Notes on an antibody Fv against a glutamate-rich helical surface

The most distinctive feature of this site is a tryptophan on a helix, with an isoleucine and a methionine close by. Around that greasy patch the surface turns acidic, with glutamates along the helices and a few tyrosines among them. The target was the UPF0235 protein ENG44_02970 from Desulfurococcales, and the binder was an antibody Fv with a heavy and a light chain. Every structure and every outcome below was computed; nothing was measured in an assay.

Target sequence: MYSVCSYFYIILQHQFLWVQIMTEEYEEVLYKYITEGENYVDITIYVKPESNETRLVVESGELVFYTREPAEKGRANASLVHFLSKVLGLPISKIDIVHGVRSRVKRIRIYDAKLDQVLPKIAKAIAGQE

Starting heavy and light chains: VH: QVQLTESGPGLVAPSQSLSITCTVSGFSLTMVYMHWVRQPPGKGLEWLVVIKRNGATGYNSALKSRLSISKDNSKSQVFLKMNSLQTDDTAMYYCARSLSMAYWGQGTTLTVSS VL: DIELTQSPATLSVTPGDSVSLSCRASQSIKVALHWYQQKSHESPRLLIKYTTKRMSGIPSRFSGSGSGTDFTLSINSVETEDFGMYFCQQNDEEPFTFGGGTKLEIK

This is the structural model for those sequences.
Amino acid sequence: MYSVCSYFYIILQHQFLWVQIMTEEYEEVLYKYITEGENYVDITIYVKPESNETRLVVESGELVFYTREPAEKGRANASLVHFLSKVLGLPISKIDIVHGVRSRVKRIRIYDAKLDQVLPKIAKAIAGQE
Amino acid sequence: QVQLTESGPGLVAPSQSLSITCTVSGFSLTMVYMHWVRQPPGKGLEWLVVIKRNGATGYNSALKSRLSISKDNSKSQVFLKMNSLQTDDTAMYYCARSLSMAYWGQGTTLTVSS
Amino acid sequence: DIELTQSPATLSVTPGDSVSLSCRASQSIKVALHWYQQKSHESPRLLIKYTTKRMSGIPSRFSGSGSGTDFTLSINSVETEDFGMYFCQQNDEEPFTFGGGTKLEIK
Repeated sequence: MYSVCSYFYIILQHQFLWVQIMTEEYEEVLYKYITEGENYVDITIYVKPESNETRLVVESGELVFYTREPAEKGRANASLVHFLSKVLGLPISKIDIVHGVRSRVKRIRIYDAKLDQVLPKIAKAIAGQE
Repeated sequence: QVQLTESGPGLVAPSQSLSITCTVSGFSLTMVYMHWVRQPPGKGLEWLVVIKRNGATGYNSALKSRLSISKDNSKSQVFLKMNSLQTDDTAMYYCARSLSMAYWGQGTTLTVSS
Repeated sequence: DIELTQSPATLSVTPGDSVSLSCRASQSIKVALHWYQQKSHESPRLLIKYTTKRMSGIPSRFSGSGSGTDFTLSINSVETEDFGMYFCQQNDEEPFTFGGGTKLEIK
């Protein structure tokens, strides 16, 4: 019987490869929702408030952000901005909702950012939740 | 460690059907898009078909009535079937992985001749 | 179906020259344009995806540019290993069509 440590090493290697492959696959899909401007990156996101958890997924042809927070008083918006700040490693001052503040479909602008910086981090966040 | 290997009959008579298999390793077919692409001798690349992570498919418009694609996730195999073969279906047939086709097999030659 | 038109069909150059290969789409494909190299008797190799993203292991003398309908693959200071066929391909909408190719050959 092989040691338990050897099996854990093999399992960790498979999980690492799985996340890497899924990140690459999600990057390809995300080009539909994430676009680059002159000195910013825009992300188009559909927000679903009052959910059982907070997560970012691709479903039904949209990039969807689920949040536990309600829509009222900008709480869902704040949840989205905080989530993106954490995923991207950027201060909230660099993240703005430039369209759709009162709508479920929002355009988020990440200032002073490049597609090559934003896209892999979003893809990894989605892949890591699976 | 990612590997894609096509296998097929090599030589087929006109009017018969083609069945080609792509066997993969190093990843699960549930994670990726898989494509078939062909290249007639001395000519360009022609995209044929995609099978997506969830099994949904998309086909070359001109060949749609003659093509089908399927996969067996547990066997790590993708299958291409083409009916009513003619001599101009003679080509190298490749399978490829990912939406932008970053990984390719080495291809398998199909010759359609009487 | 989206048609991709590559030009020129053949490009004859001396090693050390810098060249540009053109791919034009019949409608906007945004940035969903990919470049492949194919040498004799080999499978195609993805060089650049989504217009500008150079794949790992591809020399920096290769670069891509463009958007919408007009795209360019640039090779700065062609090396002898670069001769072969170059294809563009789009995946903005199915069918995921290829261009007709450009042959890069030694002068």

Residues were numbered sequentially along each chain. In the starting model, heavy Met31 sat against target Trp18, Ile21 and Met22, and heavy Val32 lay on target Glu25. Heavy Arg53 formed a salt bridge with target Glu130. In the third heavy loop, Ser98 hydrogen-bonded to target Glu25, while Leu99 and Ser100 met target Glu28. From the light chain, Lys49 and Tyr50 also converged on Glu28, and Tyr50 rested on target Tyr31 as well. This design was the first baseline.

The first mutant carried one swap in the third heavy loop, heavy Y103I. It was far less likely to bind, by the model, so the baseline stayed unchanged. Tyr103 had made only marginal contact with target Glu24, and with isoleucine the model settled on no reliable placement of the two proteins. Isoleucine has no polar group to offer a glutamate, which may have contributed, but so slight an original contact does not explain so large a drop.

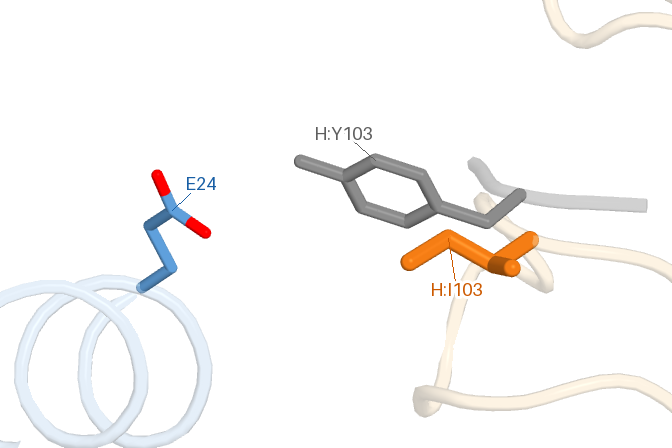
Heavy Y103I near target Glu24, with the old side chain in gray, the new one in orange and the target in blue. Dashes in these pictures mark polar contacts in a single prediction; the text follows the consensus of the predictions, so the two can differ.

The next mutant combined heavy Y33D, in the first heavy loop, with light Y50E, in the second light loop. The pair was predicted to impair binding severely, and neither swap was kept. Heavy Tyr33 had only grazed target Glu25, whereas light Tyr50 had hydrogen-bonded to Glu28 and covered part of Tyr31. No dependable pose remained from which to read new contacts. Both swaps put negative charge beside target glutamates, so repulsion is a likely reason, though the two effects cannot be separated.

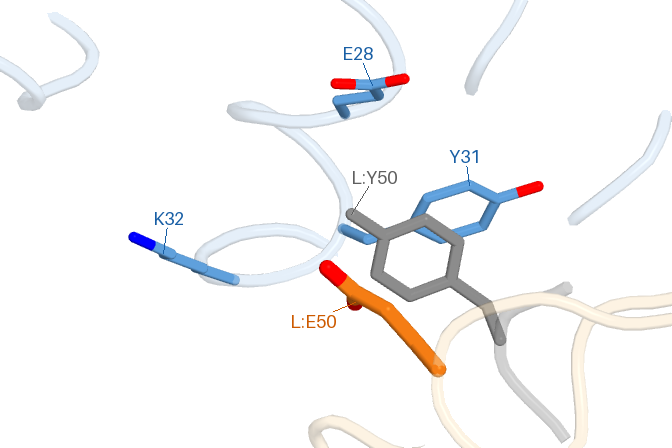
Light Y50E, with target Glu28, Tyr31 and Lys32.

Heavy S28P and heavy M31I, both in the first heavy loop, were tried together. This mutant was more likely to bind, by the model, and both swaps entered the baseline. Ser28 had no steady partner on the target, while Pro28 rested against Trp18. Ile31 kept the contacts Met31 had made with Trp18, Ile21 and Met22. Extra nonpolar surface against the tryptophan probably helped, but the improvement belongs to the pair.

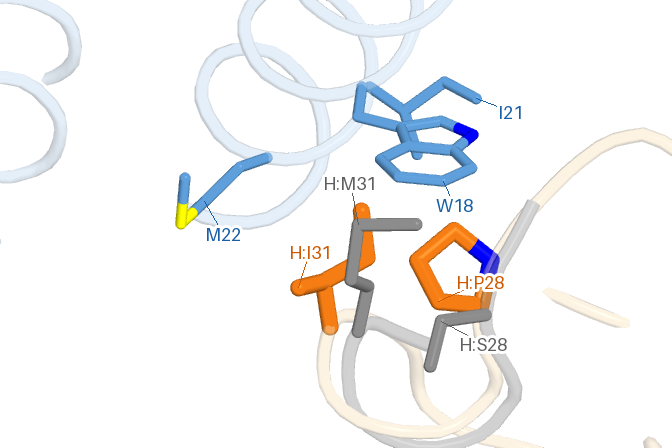
Heavy S28P and heavy M31I, with target Trp18, Ile21 and Met22.

On the light chain, the swap T52K changed the second loop. It was predicted to strengthen binding, and Lys52 was carried forward. Thr52 had touched nothing steadily; Lys52 formed a salt bridge with target Glu36. Elsewhere, target Glu25 exchanged a hydrogen bond from heavy Ser98 for one from the backbone of heavy Leu99. The new pairing of opposite charges is the likeliest source of the gain.

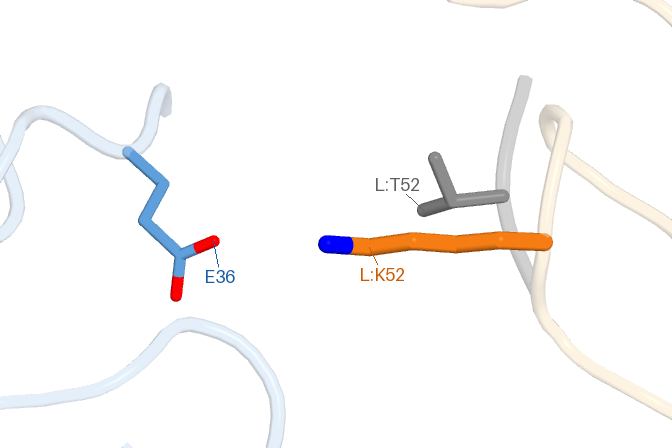
Light T52K, with target Glu36.

Light position 50 was then revisited with Y50L. The mutant ranked lower than the baseline, which kept its tyrosine. Tyr50 had hydrogen-bonded to target Glu28 and lain against Glu28 and Tyr31; Leu50 kept only the packing on Glu28. Light Lys30 and Ala32 moved onto Tyr31 and light Lys53 paired with target Glu27, yet heavy Tyr33, Arg53 and Leu99 each lost packing. Leucine is neither polar nor aromatic, so it probably could not serve both target residues as tyrosine had.

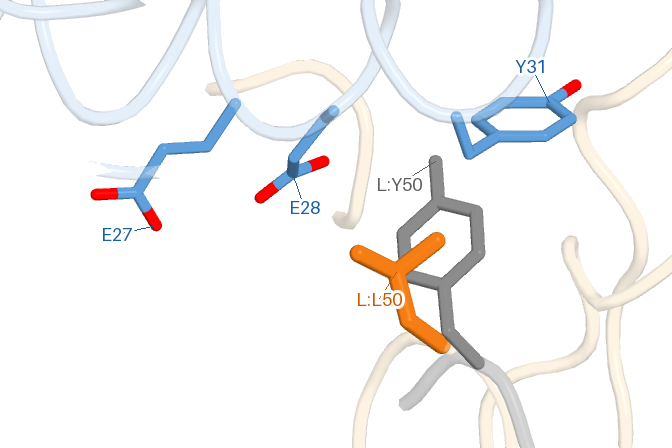
Light Y50L, with target Glu27, Glu28 and Tyr31.

Heavy L99P altered the middle of the third heavy loop. Binding was predicted to weaken greatly, and Leu99 stayed. In the baseline, Leu99 had packed on target Glu28 and Val29 while its backbone hydrogen-bonded to Glu25. The proline mutant gave no trustworthy arrangement, so its contacts could not be compared. Proline is smaller and stiffer than leucine, and probably suited this close-fitting stretch poorly.

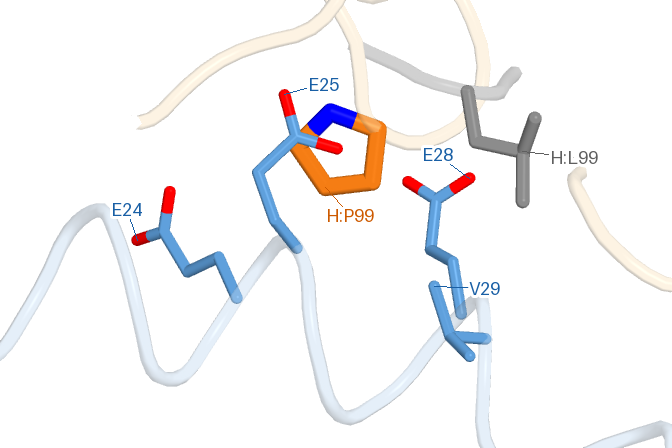
Heavy L99P laid onto the earlier design's pose, with target Glu24, Glu25, Glu28 and Val29.

A second single swap at the same light-chain tyrosine was Y50T. By the model it was far less likely to bind, and it was not adopted. Thr50 held no steady contact with the target, losing both the hydrogen bond to Glu28 and the packing on Glu28 and Tyr31. Heavy Tyr33 and Leu99 also came away from Val29, although heavy Ser98 regained a hydrogen bond to Glu25. Threonine is polar but much smaller than tyrosine, so it was probably too short to reach.

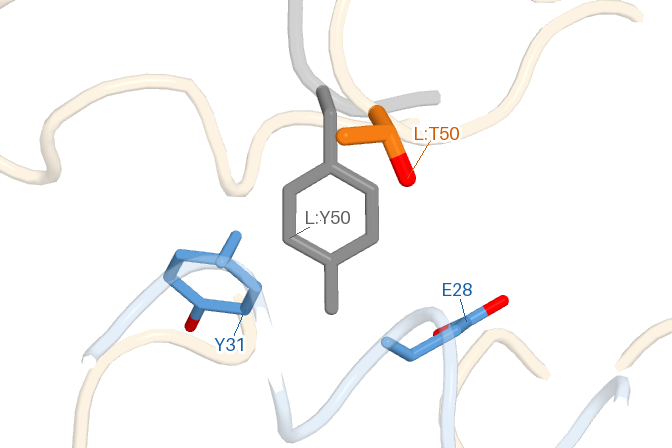
Light Y50T, with target Glu28 and Tyr31.

Heavy I31L was paired with light N91Y, in the third light loop. The mutant ranked far lower, leaving the baseline as it was. Leu31 kept all three contacts of Ile31, with Trp18, Ile21 and Met22. Light Asn91 had brushed Glu28, and Tyr91 brushed Lys32 instead. Light Tyr50 lost its hydrogen bond to Glu28, and heavy Tyr33 lost its packing on Val29. The bulk of Tyr91 may have disturbed its surroundings, but the contacts do not show which swap did the harm.

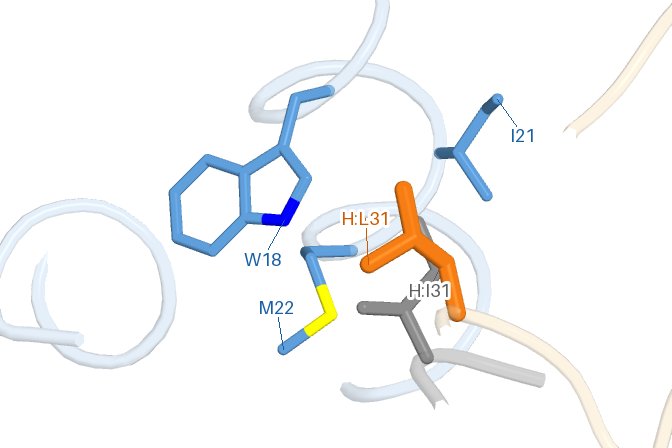
Heavy I31L, with target Trp18, Ile21 and Met22.

Heavy S100G removed a small polar side chain from the third heavy loop. It was predicted to impair binding by a wide margin, so Ser100 remained. Ser100 had met target Glu28 through both its side chain and its backbone; Gly100 kept only the backbone hydrogen bond. Light Tyr50 lost its own hydrogen bond to Glu28 too, and heavy Tyr33 left Val29. Losing the serine's polar group probably weakened the grip on Glu28.

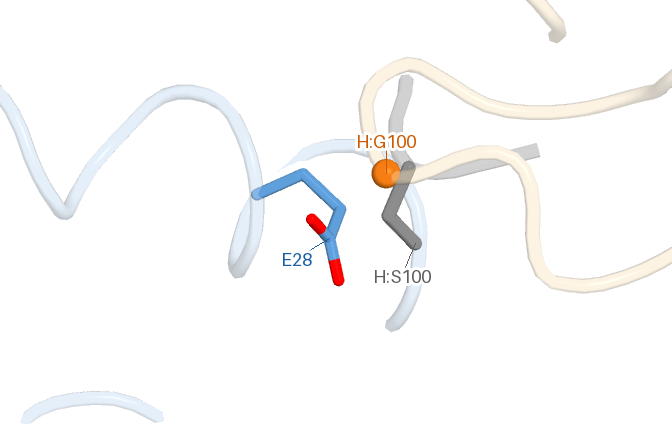
Heavy S100G, with target Glu28.

The first light loop was changed by A32H. This swap made the design more likely to bind, by the model, and His32 joined the baseline. Ala32 had made no steady contact, while His32 packed on target Tyr31. Heavy Tyr103 also gained a hydrogen bond to Glu24. A larger, aromatic side chain beside a tyrosine plausibly accounts for part of the gain.

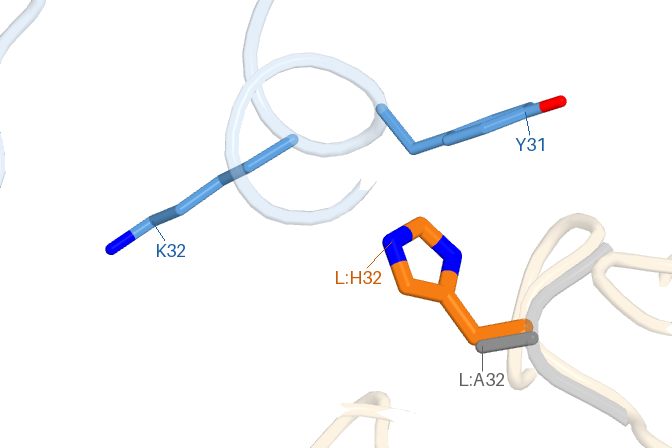
Light A32H, with target Tyr31 and Lys32.

Heavy position 103 came up again as Y103T. Predicted binding was essentially unchanged, and the baseline kept Tyr103. The hydrogen bond to Glu24 disappeared and Thr103 held nothing steadily. In exchange, heavy Arg97 formed a salt bridge with Glu25 and heavy Ser98 hydrogen-bonded to Glu28. These new polar contacts may have offset the loss.

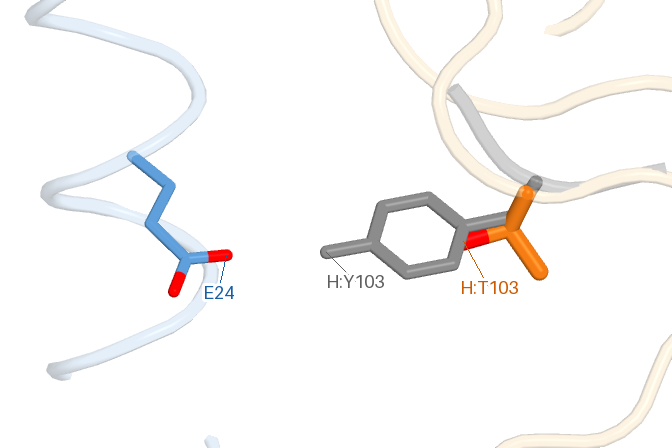
Heavy Y103T, with target Glu24.

Heavy R53Q, in the second heavy loop, was combined with light H32N. The double mutant was less likely to bind, by the model, and neither swap was retained. Arg53 had formed a salt bridge with target Glu130 and both packed on and hydrogen-bonded to Tyr26; Gln53 merely grazed Glu25. Light Asn32 touched Tyr31 far more lightly than His32 had. Lost charge at one position and lost aromatic surface at the other may both have counted, but their shares are unknown.

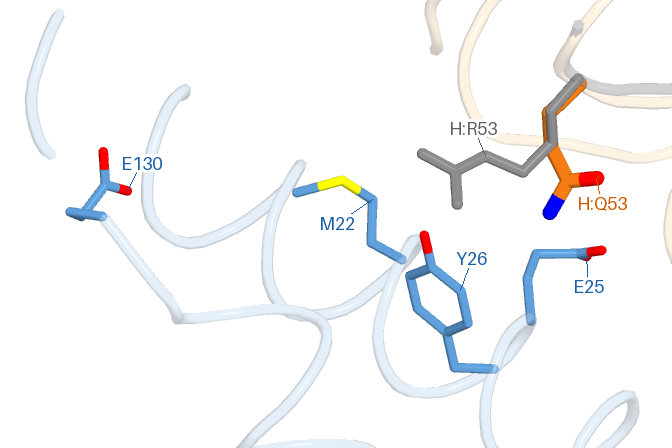
Heavy R53Q, with target Met22, Glu25, Tyr26 and Glu130.

Heavy G26D, at the edge of the first heavy loop, came next. The model ranked it level with the baseline, which kept Gly26. Gly26 had lightly touched target Leu17 and Trp18, and the backbone of Asp26 gained a hydrogen bond to Trp18. The aspartate side chain itself made no listed contact, which may be why its charge mattered little.

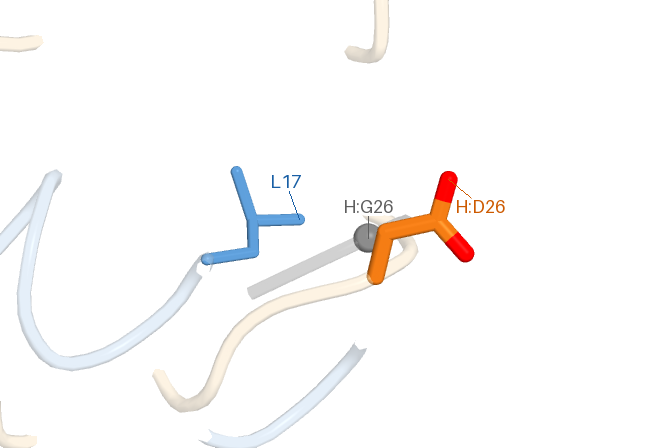
Heavy G26D, with target Leu17.

Heavy R53E reversed the charge at position 53, this time as a lone swap. It was predicted to weaken binding, and Arg53 stayed in place. Glu53 had no steady contact, so the salt bridge with Glu130 and both contacts with Tyr26 were gone. Heavy Phe27 also left Ile21, and heavy Tyr33 lost its contacts with Glu25 and Val29. A negative side chain facing Glu130 would be expected to repel rather than attract.

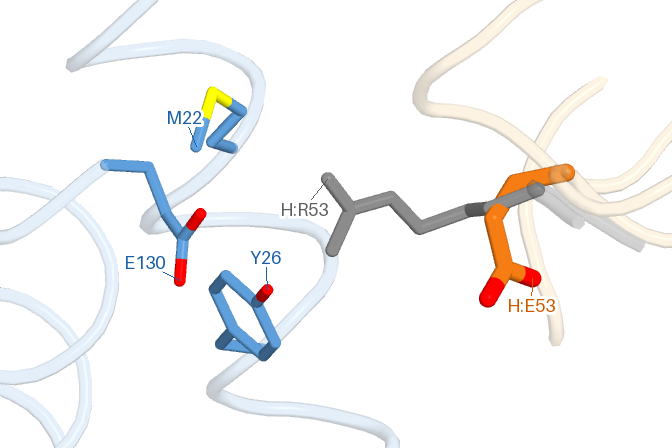
Heavy R53E, with target Met22, Tyr26 and Glu130.

The overall best was therefore the baseline carrying heavy S28P and M31I with light T52K and A32H. It ranked far higher than the starting design, and its interface was modelled with confidence.

Final heavy and light chains: VH: QVQLTESGPGLVAPSQSLSITCTVSGFPLTIVYMHWVRQPPGKGLEWLVVIKRNGATGYNSALKSRLSISKDNSKSQVFLKMNSLQTDDTAMYYCARSLSMAYWGQGTTLTVSS VL: DIELTQSPATLSVTPGDSVSLSCRASQSIKVHLHWYQQKSHESPRLLIKYTKKRMSGIPSRFSGSGSGTDFTLSINSVETEDFGMYFCQQNDEEPFTFGGGTKLEIK

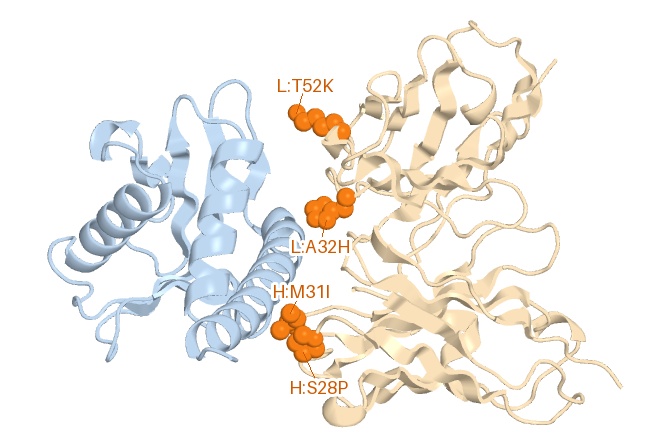
The whole final complex, with the target in pale blue, the binder in pale orange and the side chains that differ from the start as orange spheres.

Taken together, the predictions favored a binder that met the greasy patch with nonpolar side chains and the acidic helices with positive or polar ones. Around target Trp18, Ile21 and Met22, heavy Pro28 and Ile31 served well as a pair. Heavy 53 called for arginine, since glutamate alone was worse, and light 52 favored lysine, facing Glu36. Heavy Arg97 and light Lys49 and Lys53 also paired with acidic target residues in the final model, though they were never varied. Light 50 needed tyrosine's size, aromatic ring and polar group together: leucine was worse and threonine far worse. Light 32 favored histidine over alanine beside Tyr31. In the third heavy loop, Leu99 and Ser100 were best left alone, while position 103 tolerated threonine but, in the earlier starting design, not isoleucine. The main things to avoid were negative charge facing the glutamates, proline at heavy 99, and the loss of the polar side chain at heavy 100.